Student: The target is a type II toxin-antitoxin system death-on-curing family toxin from Phycisphaerae: MPEIVFLSPEDVIQIHRDQIEKYGGSPEVRDSGLLASAISTPESSFQGEYLHPSLPAMGAAYMFHLIQNHPFIDGNKRTGSMCALIFLNQNWAHLQVTVDQLGEMAFGIARSDLSKDQVIEIFEQHVEPYDSSDD

The starting minibinder is: DRRRRFLIELKQAAYIAKILALLLTRDDGDNDDNEARAEEILEFAVSSILKLLLRLRRRRERRRRRRR

Backbone model:
Amino acid sequence: MPEIVFLSPEDVIQIHRDQIEKYGGSPEVRDSGLLASAISTPESSFQGEYLHPSLPAMGAAYMFHLIQNHPFIDGNKRTGSMCALIFLNQNWAHLQVTVDQLGEMAFGIARSDLSKDQVIEIFEQHVEPYDSSDD
Amino acid sequence: DRRRRFLIELKQAAYIAKILALLLTRDDGDNDDNEARAEEILEFAVSSILKLLLRLRRRRERRRRRRR
């Protein structure tokens, strides 16, 4: 697997802060431990092997855990969705689903109607690379 | 080439902006001006998200150079 660009905790926190400043809501972190867990899980490894062994699985983990862990008071759906999409973009990929489908996914995660495995499966079926080597 | 890459980033920024607009307006209930609000959010958000994507990519390039 090529070198993966992960989001830093600063990136995630700034994405959330920007959303709250522009569109409203509480900027407070509800649970800093759950926030740290959500940010670190996509890049977690054991003995040099990623626990999420594909780019789509890593993207799904950002979306799922930032929404399901509910680490912020407000903006978890927005932040989780944006972080997943930005992560894929930074690794020259994109999620090929409609806007409505992604929205339903975010609501489904928040309502606990979608499991992590279901979100991973959707990402694995619909993430497409785009050609970054055409110089 | 750079123009092709920029258009890819712009397209992705537009997609993310549409997701943002949907999430911000869908939970407000049935509102007659939701479409107008969504279009206003979309226009502003595309520029903001594009700048974010480009900034993160520049930061990645600087870190890669330091590792060499």

Tutor: All the structures and effects we discuss are computed predictions of the interface, not measurements.

Student: The first design puts methionine in place of the binder's Ile19 and Leu22. Both touch the target's Val99, and Ile19 also meets Leu102. What happens?

Tutor: Predicted affinity holds about level, so the starting design remains the template. Met19 reaches the target's Ser81, Met82 and Leu102, while Met22 meets Val99 and Gly103. These flexible, nonpolar chains seem to exchange one adequate fit for another.

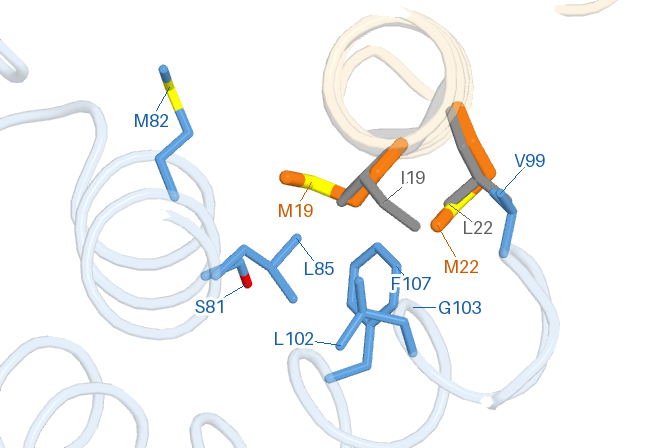
Methionine at binder positions 19 and 22 near Met82, Val99 and Leu102, with old side chains gray, new ones orange and target residues blue. In every panel, a dashed line is a polar contact in that particular model; the text follows the consensus of the predictions, so the two can differ.

Student: What about aspartate in place of Glu9 and proline in place of Ile16? Glu9 hydrogen-bonds to the target's Asn89, and Ile16 rests against its Met82 and Leu85.

Tutor: The pair is predicted to diminish binding sharply, and no reliable complex emerges. Proline may disrupt the binder's first helix, and the shorter aspartate may fall short of Asn89.

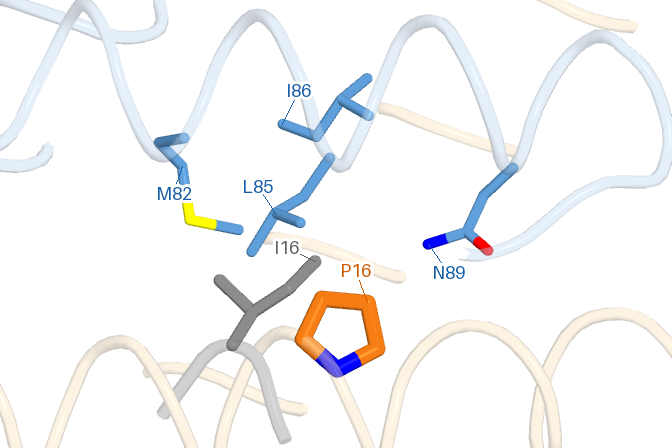
Proline in place of Ile16, near the target's Met82 and Leu85.

Student: Suppose tyrosine goes in place of Ile16, with glutamate in place of Lys18, which touches the target's Val99.

Tutor: That is a far poorer predicted binder. Tyr16 keeps the target's Met82 and Leu85 and hydrogen-bonds to the Leu85 backbone, and Glu18 still meets Val99, so their contacts hardly explain it. Reversing a charge near the target's acidic Asp100 could be costly.

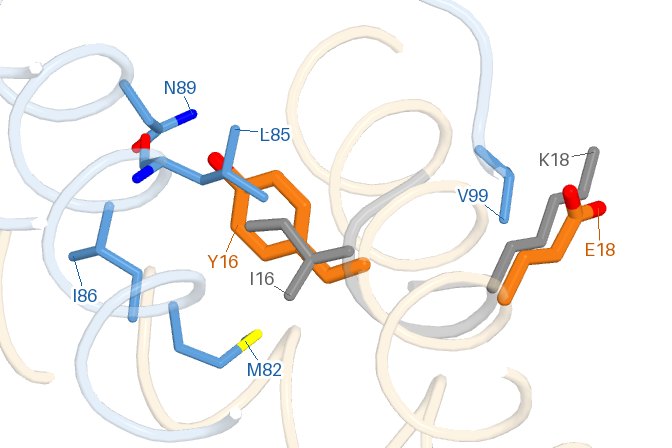
Tyrosine at 16 and glutamate at 18, near the target's Met82, Leu85 and Val99.

Student: And tyrosine in place of Ile8, with aspartate in place of Leu24? Ile8 lies against the target's Tyr130, and Leu24 against its Tyr23 and Arg78.

Tutor: Predicted affinity falls steeply, and the binder's placement becomes uncertain. Aspartate offers little nonpolar surface to cover Tyr23, and the larger ring at 8 may crowd its neighbors.

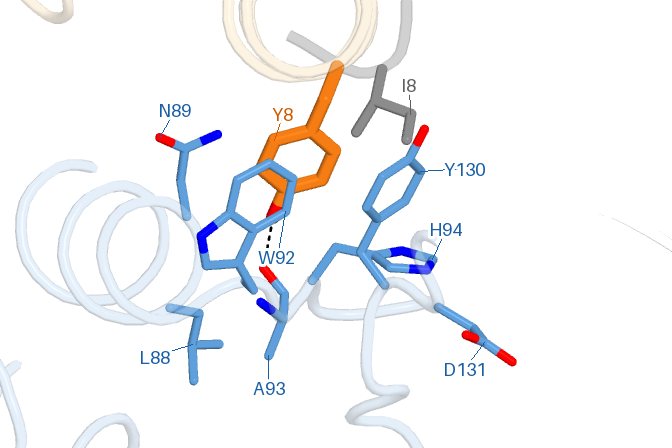
Tyrosine in place of Ile8, near the target's Trp92, His94 and Tyr130.

Student: How about lysine in place of Ile8 and asparagine in place of Glu9, the partners of the target's Tyr130 and Asn89?

Tutor: These are expected to hurt badly, leaving no trustworthy arrangement. Replacing a compact nonpolar group with a charge while shortening a hydrogen-bonding neighbor may loosen this end of the helix.

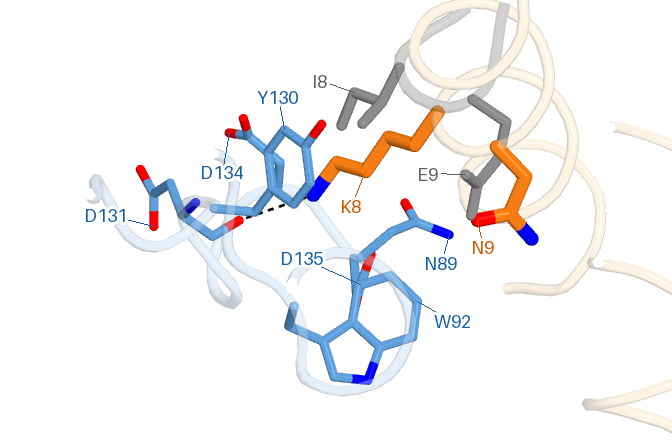
Lysine at 8 and asparagine at 9, near the target's Asn89 and Tyr130.

Student: Next comes leucine in place of Tyr15 and valine in place of Leu24. Tyr15 touches the target's Leu85, Val99 and Leu102 and hydrogen-bonds to its Val97 backbone; Leu24 meets its Tyr23 and Arg78.

Tutor: Predicted binding barely moves, and the template stays. Leu15 keeps the nonpolar partners without the hydrogen bond, while Val24 retains only Arg78. Filling the greasy patch may matter more than the hydroxyl, though new hydrogen bonds from the binder's Glu9 and Gln12 could be compensating.

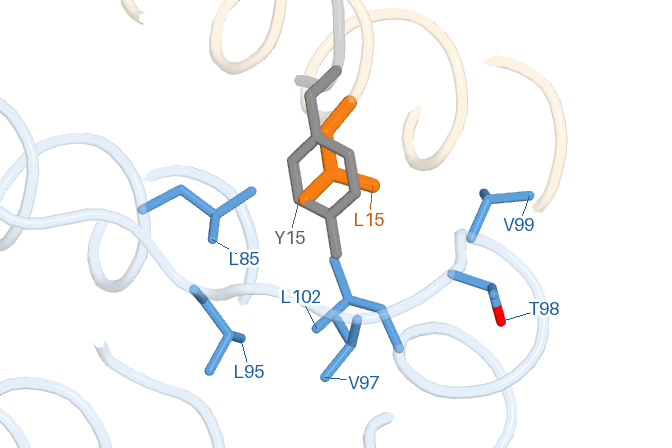
Leucine in place of Tyr15, near the target's Leu85, Val99 and Leu102.

Student: What of glutamine in place of Lys18, beside the target's Val99, and histidine in place of Ala45, which only grazes its Tyr23?

Tutor: Together they are predicted to diminish binding. Gln18 keeps Val99, and His45, on the second helix, hydrogen-bonds to Tyr23. However, the binder's Leu20 loses Tyr23 and its Ser48 loses a hydrogen bond to the target's Lys22. Histidine may disturb that neighborhood, or the charge at 18 may be missed.

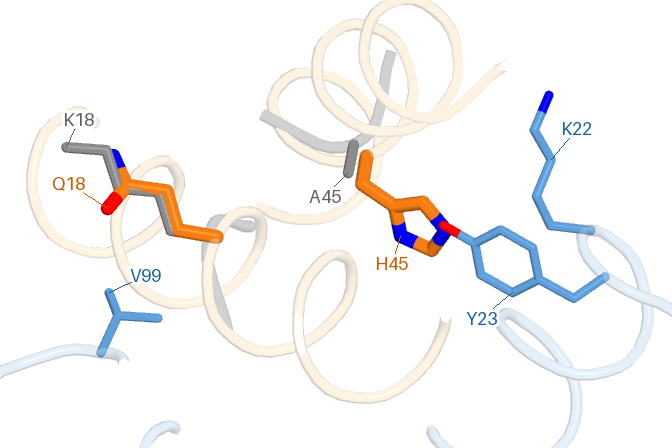
Histidine at 45 and glutamine at 18, with the target's Lys22, Tyr23 and Val99.

Student: Consider lysine in place of Leu20 and tyrosine in place of Leu23. Both touch the target's Arg78; Leu20 also meets its Gln19 and Tyr23, and Leu23 its Lys77 and Phe107.

Tutor: Predicted affinity drops a long way, with no dependable binding position. Lysine brings positive charge toward Arg78, and tyrosine may be too bulky for its space.

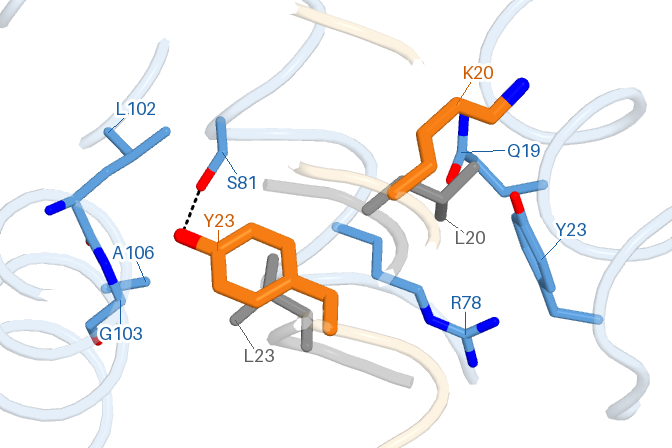
Lysine at 20 and tyrosine at 23, near the target's Gln19, Tyr23 and Arg78.

Student: What about arginine in place of Asp1, which brushes the target's Asp135, and aspartate in place of Leu52, which contacts its Ile15?

Tutor: The result is a much poorer predicted binder that cannot be placed reliably. I suspect Asp52, since a charge against isoleucine gives up water without gaining a partner, but the changes are not separated.

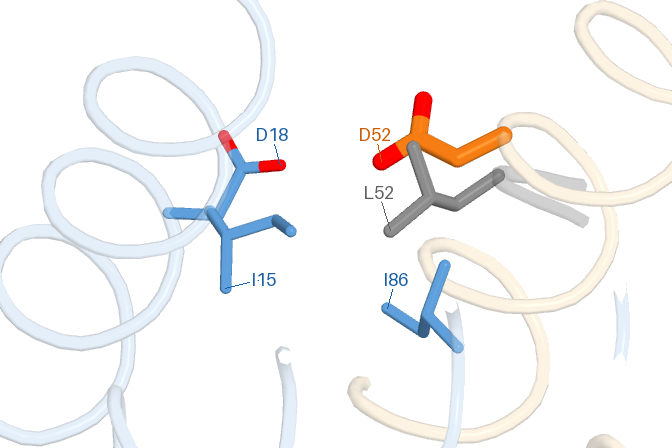
Aspartate in place of Leu52, near the target's Ile15, Asp18 and Ile86.

Student: Now take alanine in place of Leu20, which meets the target's Gln19, Tyr23 and Arg78, and lysine in place of Leu53, which meets its Ile86 and Asn89.

Tutor: This is expected to hurt greatly, and the modelled complex is unreliable. Alanine probably leaves a gap, while lysine sets a charge against nonpolar Ile86, so both helices may lose their grip.

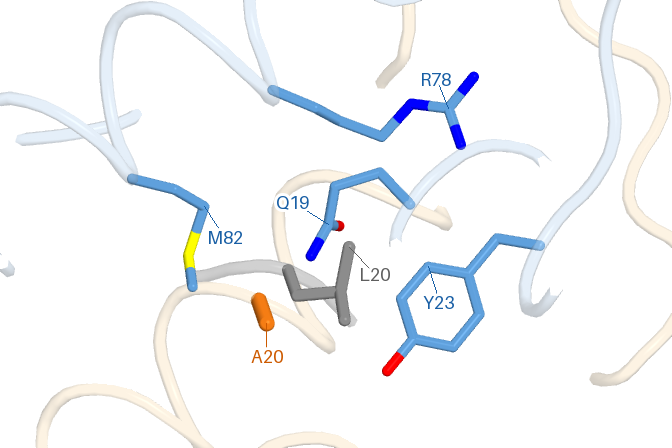
Alanine in place of Leu20, near the target's Gln19, Tyr23, Arg78 and Met82.

Student: And valine in place of Ile8, by the target's Tyr130, with proline in place of Glu9, which bonds to its Asn89?

Tutor: Predicted affinity plunges, with no convincing docked structure. Proline cannot make that side-chain hydrogen bond and tends to break helices, so it seems the likelier cause.

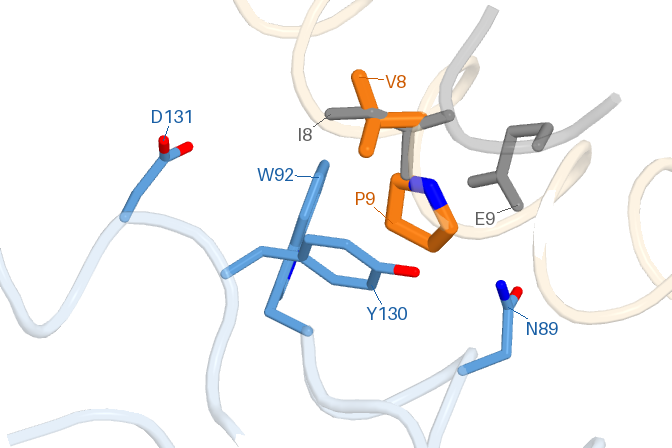
Valine at 8 and proline at 9, near the target's Asn89, Trp92 and Tyr130.

Student: What follows from valine in place of Ile19 and glutamate in place of Asp27? Ile19 touches the target's Val99 and Leu102, while Asp27 scarcely reaches its Lys77 and Phe107.

Tutor: The pair is predicted to boost binding and becomes the template. Val19 keeps the same partners, and Glu27 forms a salt bridge with Lys77. Glutamate's extra carbon plausibly brings the charges together, although valine may contribute too.

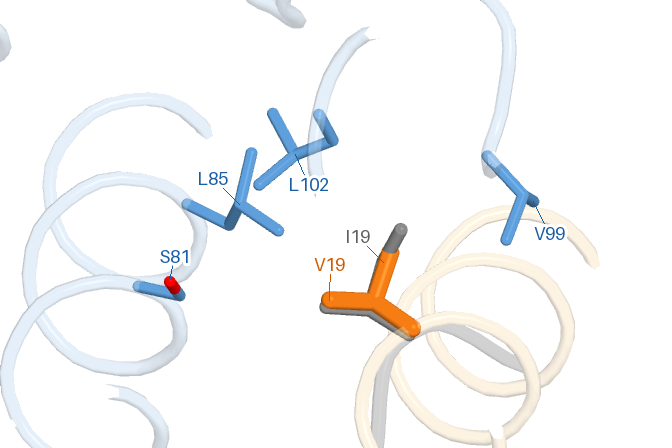
Valine in place of Ile19, near the target's Val99 and Leu102.

Student: On that template, how do isoleucine in place of Leu23 and tyrosine in place of Leu24 fare? Leu23 contacts the target's Lys77, Arg78 and Phe107, and Leu24 its Tyr23 and Arg78.

Tutor: Predicted affinity rises, and both changes join the template. Ile23 keeps those partners, while Tyr24 leaves Arg78 but lies against the target's Tyr23. The binder's Glu27 now also forms a salt bridge with Arg78. Aromatic contact and better charge pairing may both help.

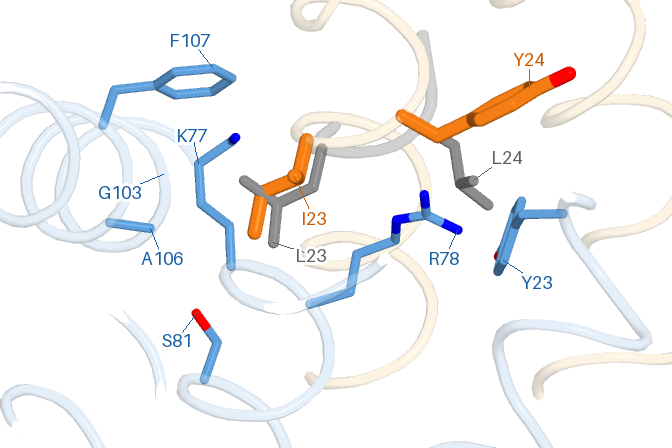
Isoleucine at 23 and tyrosine at 24, near the target's Tyr23, Lys77, Arg78 and Phe107.

Student: Then valine in place of Ile16, against the target's Met82 and Leu85, with glutamate in place of Lys18, against its Val99?

Tutor: That makes a far poorer predicted binder, though both positions keep their partners, so the contacts say little. Both designs with Glu18 fare badly, which fits repulsion from the target's Asp100. Yet both also replace Ile16, whose exact shape may matter.

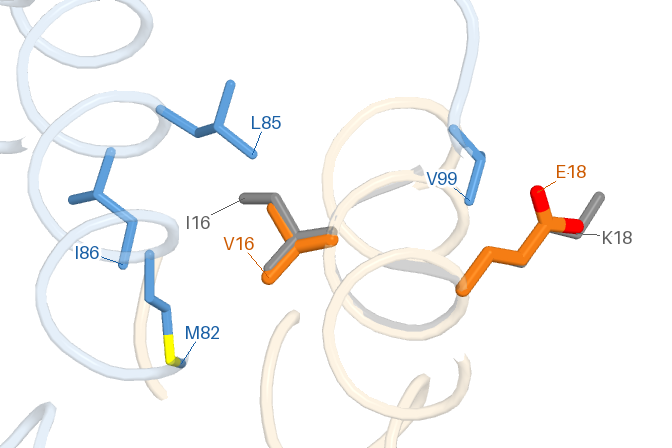
Valine at 16 and glutamate at 18, near the target's Met82, Leu85 and Val99.

Student: What about alanine in place of Leu20 and valine in place of Ala21? Leu20 now contacts the target's Tyr23, Arg78 and Met82, and Ala21 just skims its Tyr23.

Tutor: They are expected to hurt. Ala20 hardly reaches those partners and Val21 adds little, suggesting an unfilled space. The loss is milder than when Ala20 comes with Lys53, hinting that the lysine does harm too, although the templates differ.

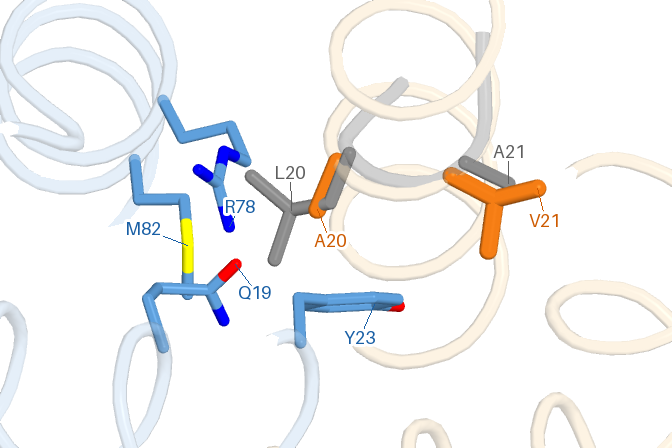
Alanine at 20 and valine at 21, near the target's Tyr23, Arg78 and Met82.

Student: Suppose we have phenylalanine in place of Tyr15 and lysine in place of Arg59. Tyr15 touches the target's Leu85 and Val99 and bonds to its Val97 backbone; Arg59 forms a salt bridge with its Asp11.

Tutor: Predicted affinity is essentially unchanged, so neither is kept. Lys59 preserves the bridge. Phe15 loses the hydrogen bond but contacts Leu85, Val97, Thr98, Val99 and Leu102, again suggesting that nonpolar bulk is what counts.

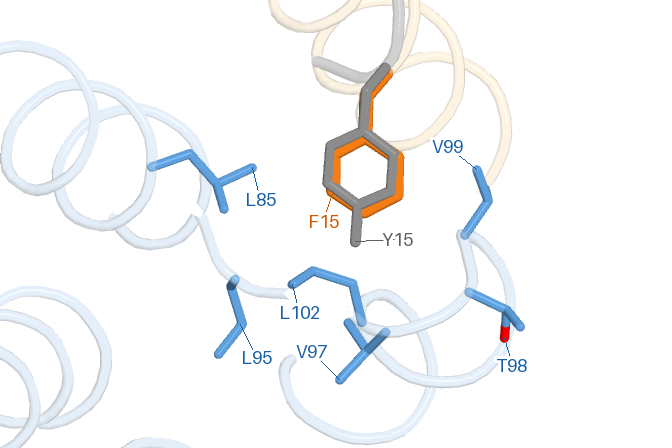
Phenylalanine in place of Tyr15, near the target's Leu85, Val97, Val99 and Leu102.

Student: How about serine in place of Gln12 and tyrosine in place of Ile49? Gln12 touches the target's Asn89 and hydrogen-bonds to its Tyr130, and Ile49 meets its Met82.

Tutor: These are predicted to diminish binding severely, and no credible complex results. Serine may be too short to reach Tyr130, or tyrosine too large to fit beside Met82.

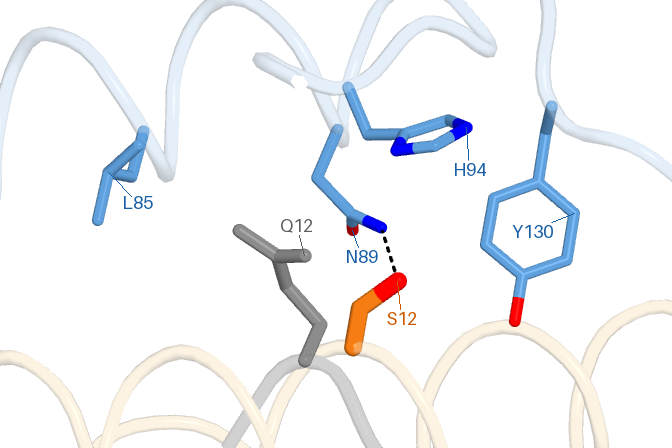
Serine in place of Gln12, near the target's Asn89 and Tyr130.

Student: And alanine in place of that same Gln12, with aspartate in place of Arg57, which hydrogen-bonds to the target's Asn89 and leans on its Trp92?

Tutor: Predicted binding stays about the same, and the template stands. Ala12 makes only faint contact with Asn89, while Asp57 hydrogen-bonds to the target's Gln90. Gln12 thus appears dispensable, which shifts suspicion in the previous design toward Tyr49.

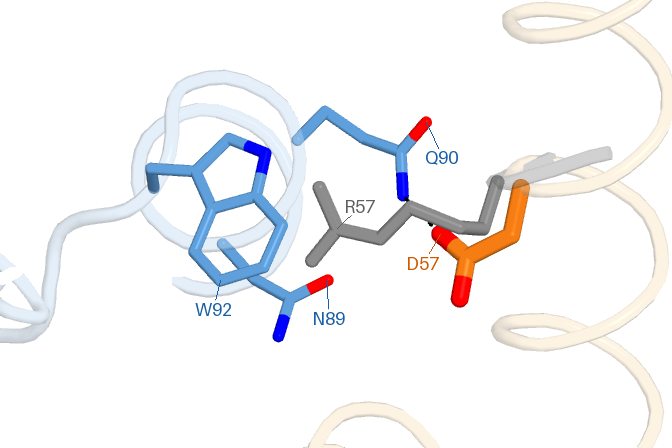
Aspartate in place of Arg57, near the target's Asn89, Gln90 and Trp92.

Student: Which design is best overall?

Tutor: The template carrying Val19, Ile23, Tyr24 and Glu27. It is a far better predicted binder than the start, with a confidently modelled interface: DRRRRFLIELKQAAYIAKVLALIYTREDGDNDDNEARAEEILEFAVSSILKLLLRLRRRRERRRRRRR

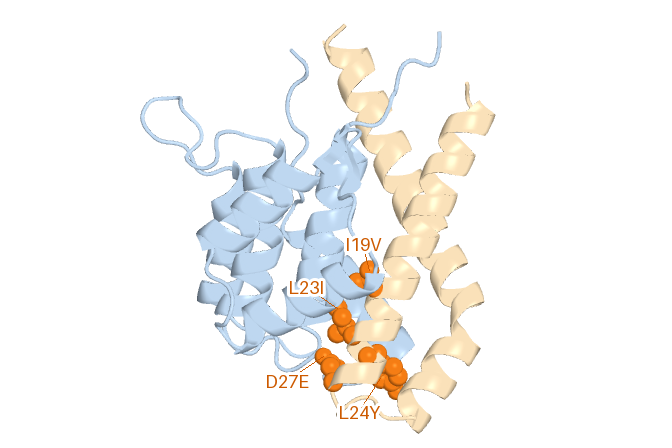
The whole final complex, with the target pale blue, the binder pale orange and side chains that differ from the start as orange spheres.

Student: What does this target want from a binder?

Tutor: The predictions favor a nonpolar face on the first helix. That means a large hydrophobic residue at 15 and a modest one at 19 against the target's Leu85, Val99 and Leu102 patch, with Ile16 and Leu20 around its Met82. Further along, they favor Ile23 against the target's Phe107, Tyr24 against its Tyr23, and Glu27 reaching its Lys77 and Arg78. The second helix seems to need aliphatic residues at 49 and 53, facing the target's Met82 and Ile86.

Ile8, Glu9 and Lys18 are safest kept, whereas 12, 57 and 59 tolerate the replacements seen in the level designs. The predictions disfavor helical prolines, charges at 20, 24, 52 or 53, shrinking Leu20, and tyrosine at 8, 16, 23 or 49. Since every change comes paired with another, these single-position preferences remain inferences.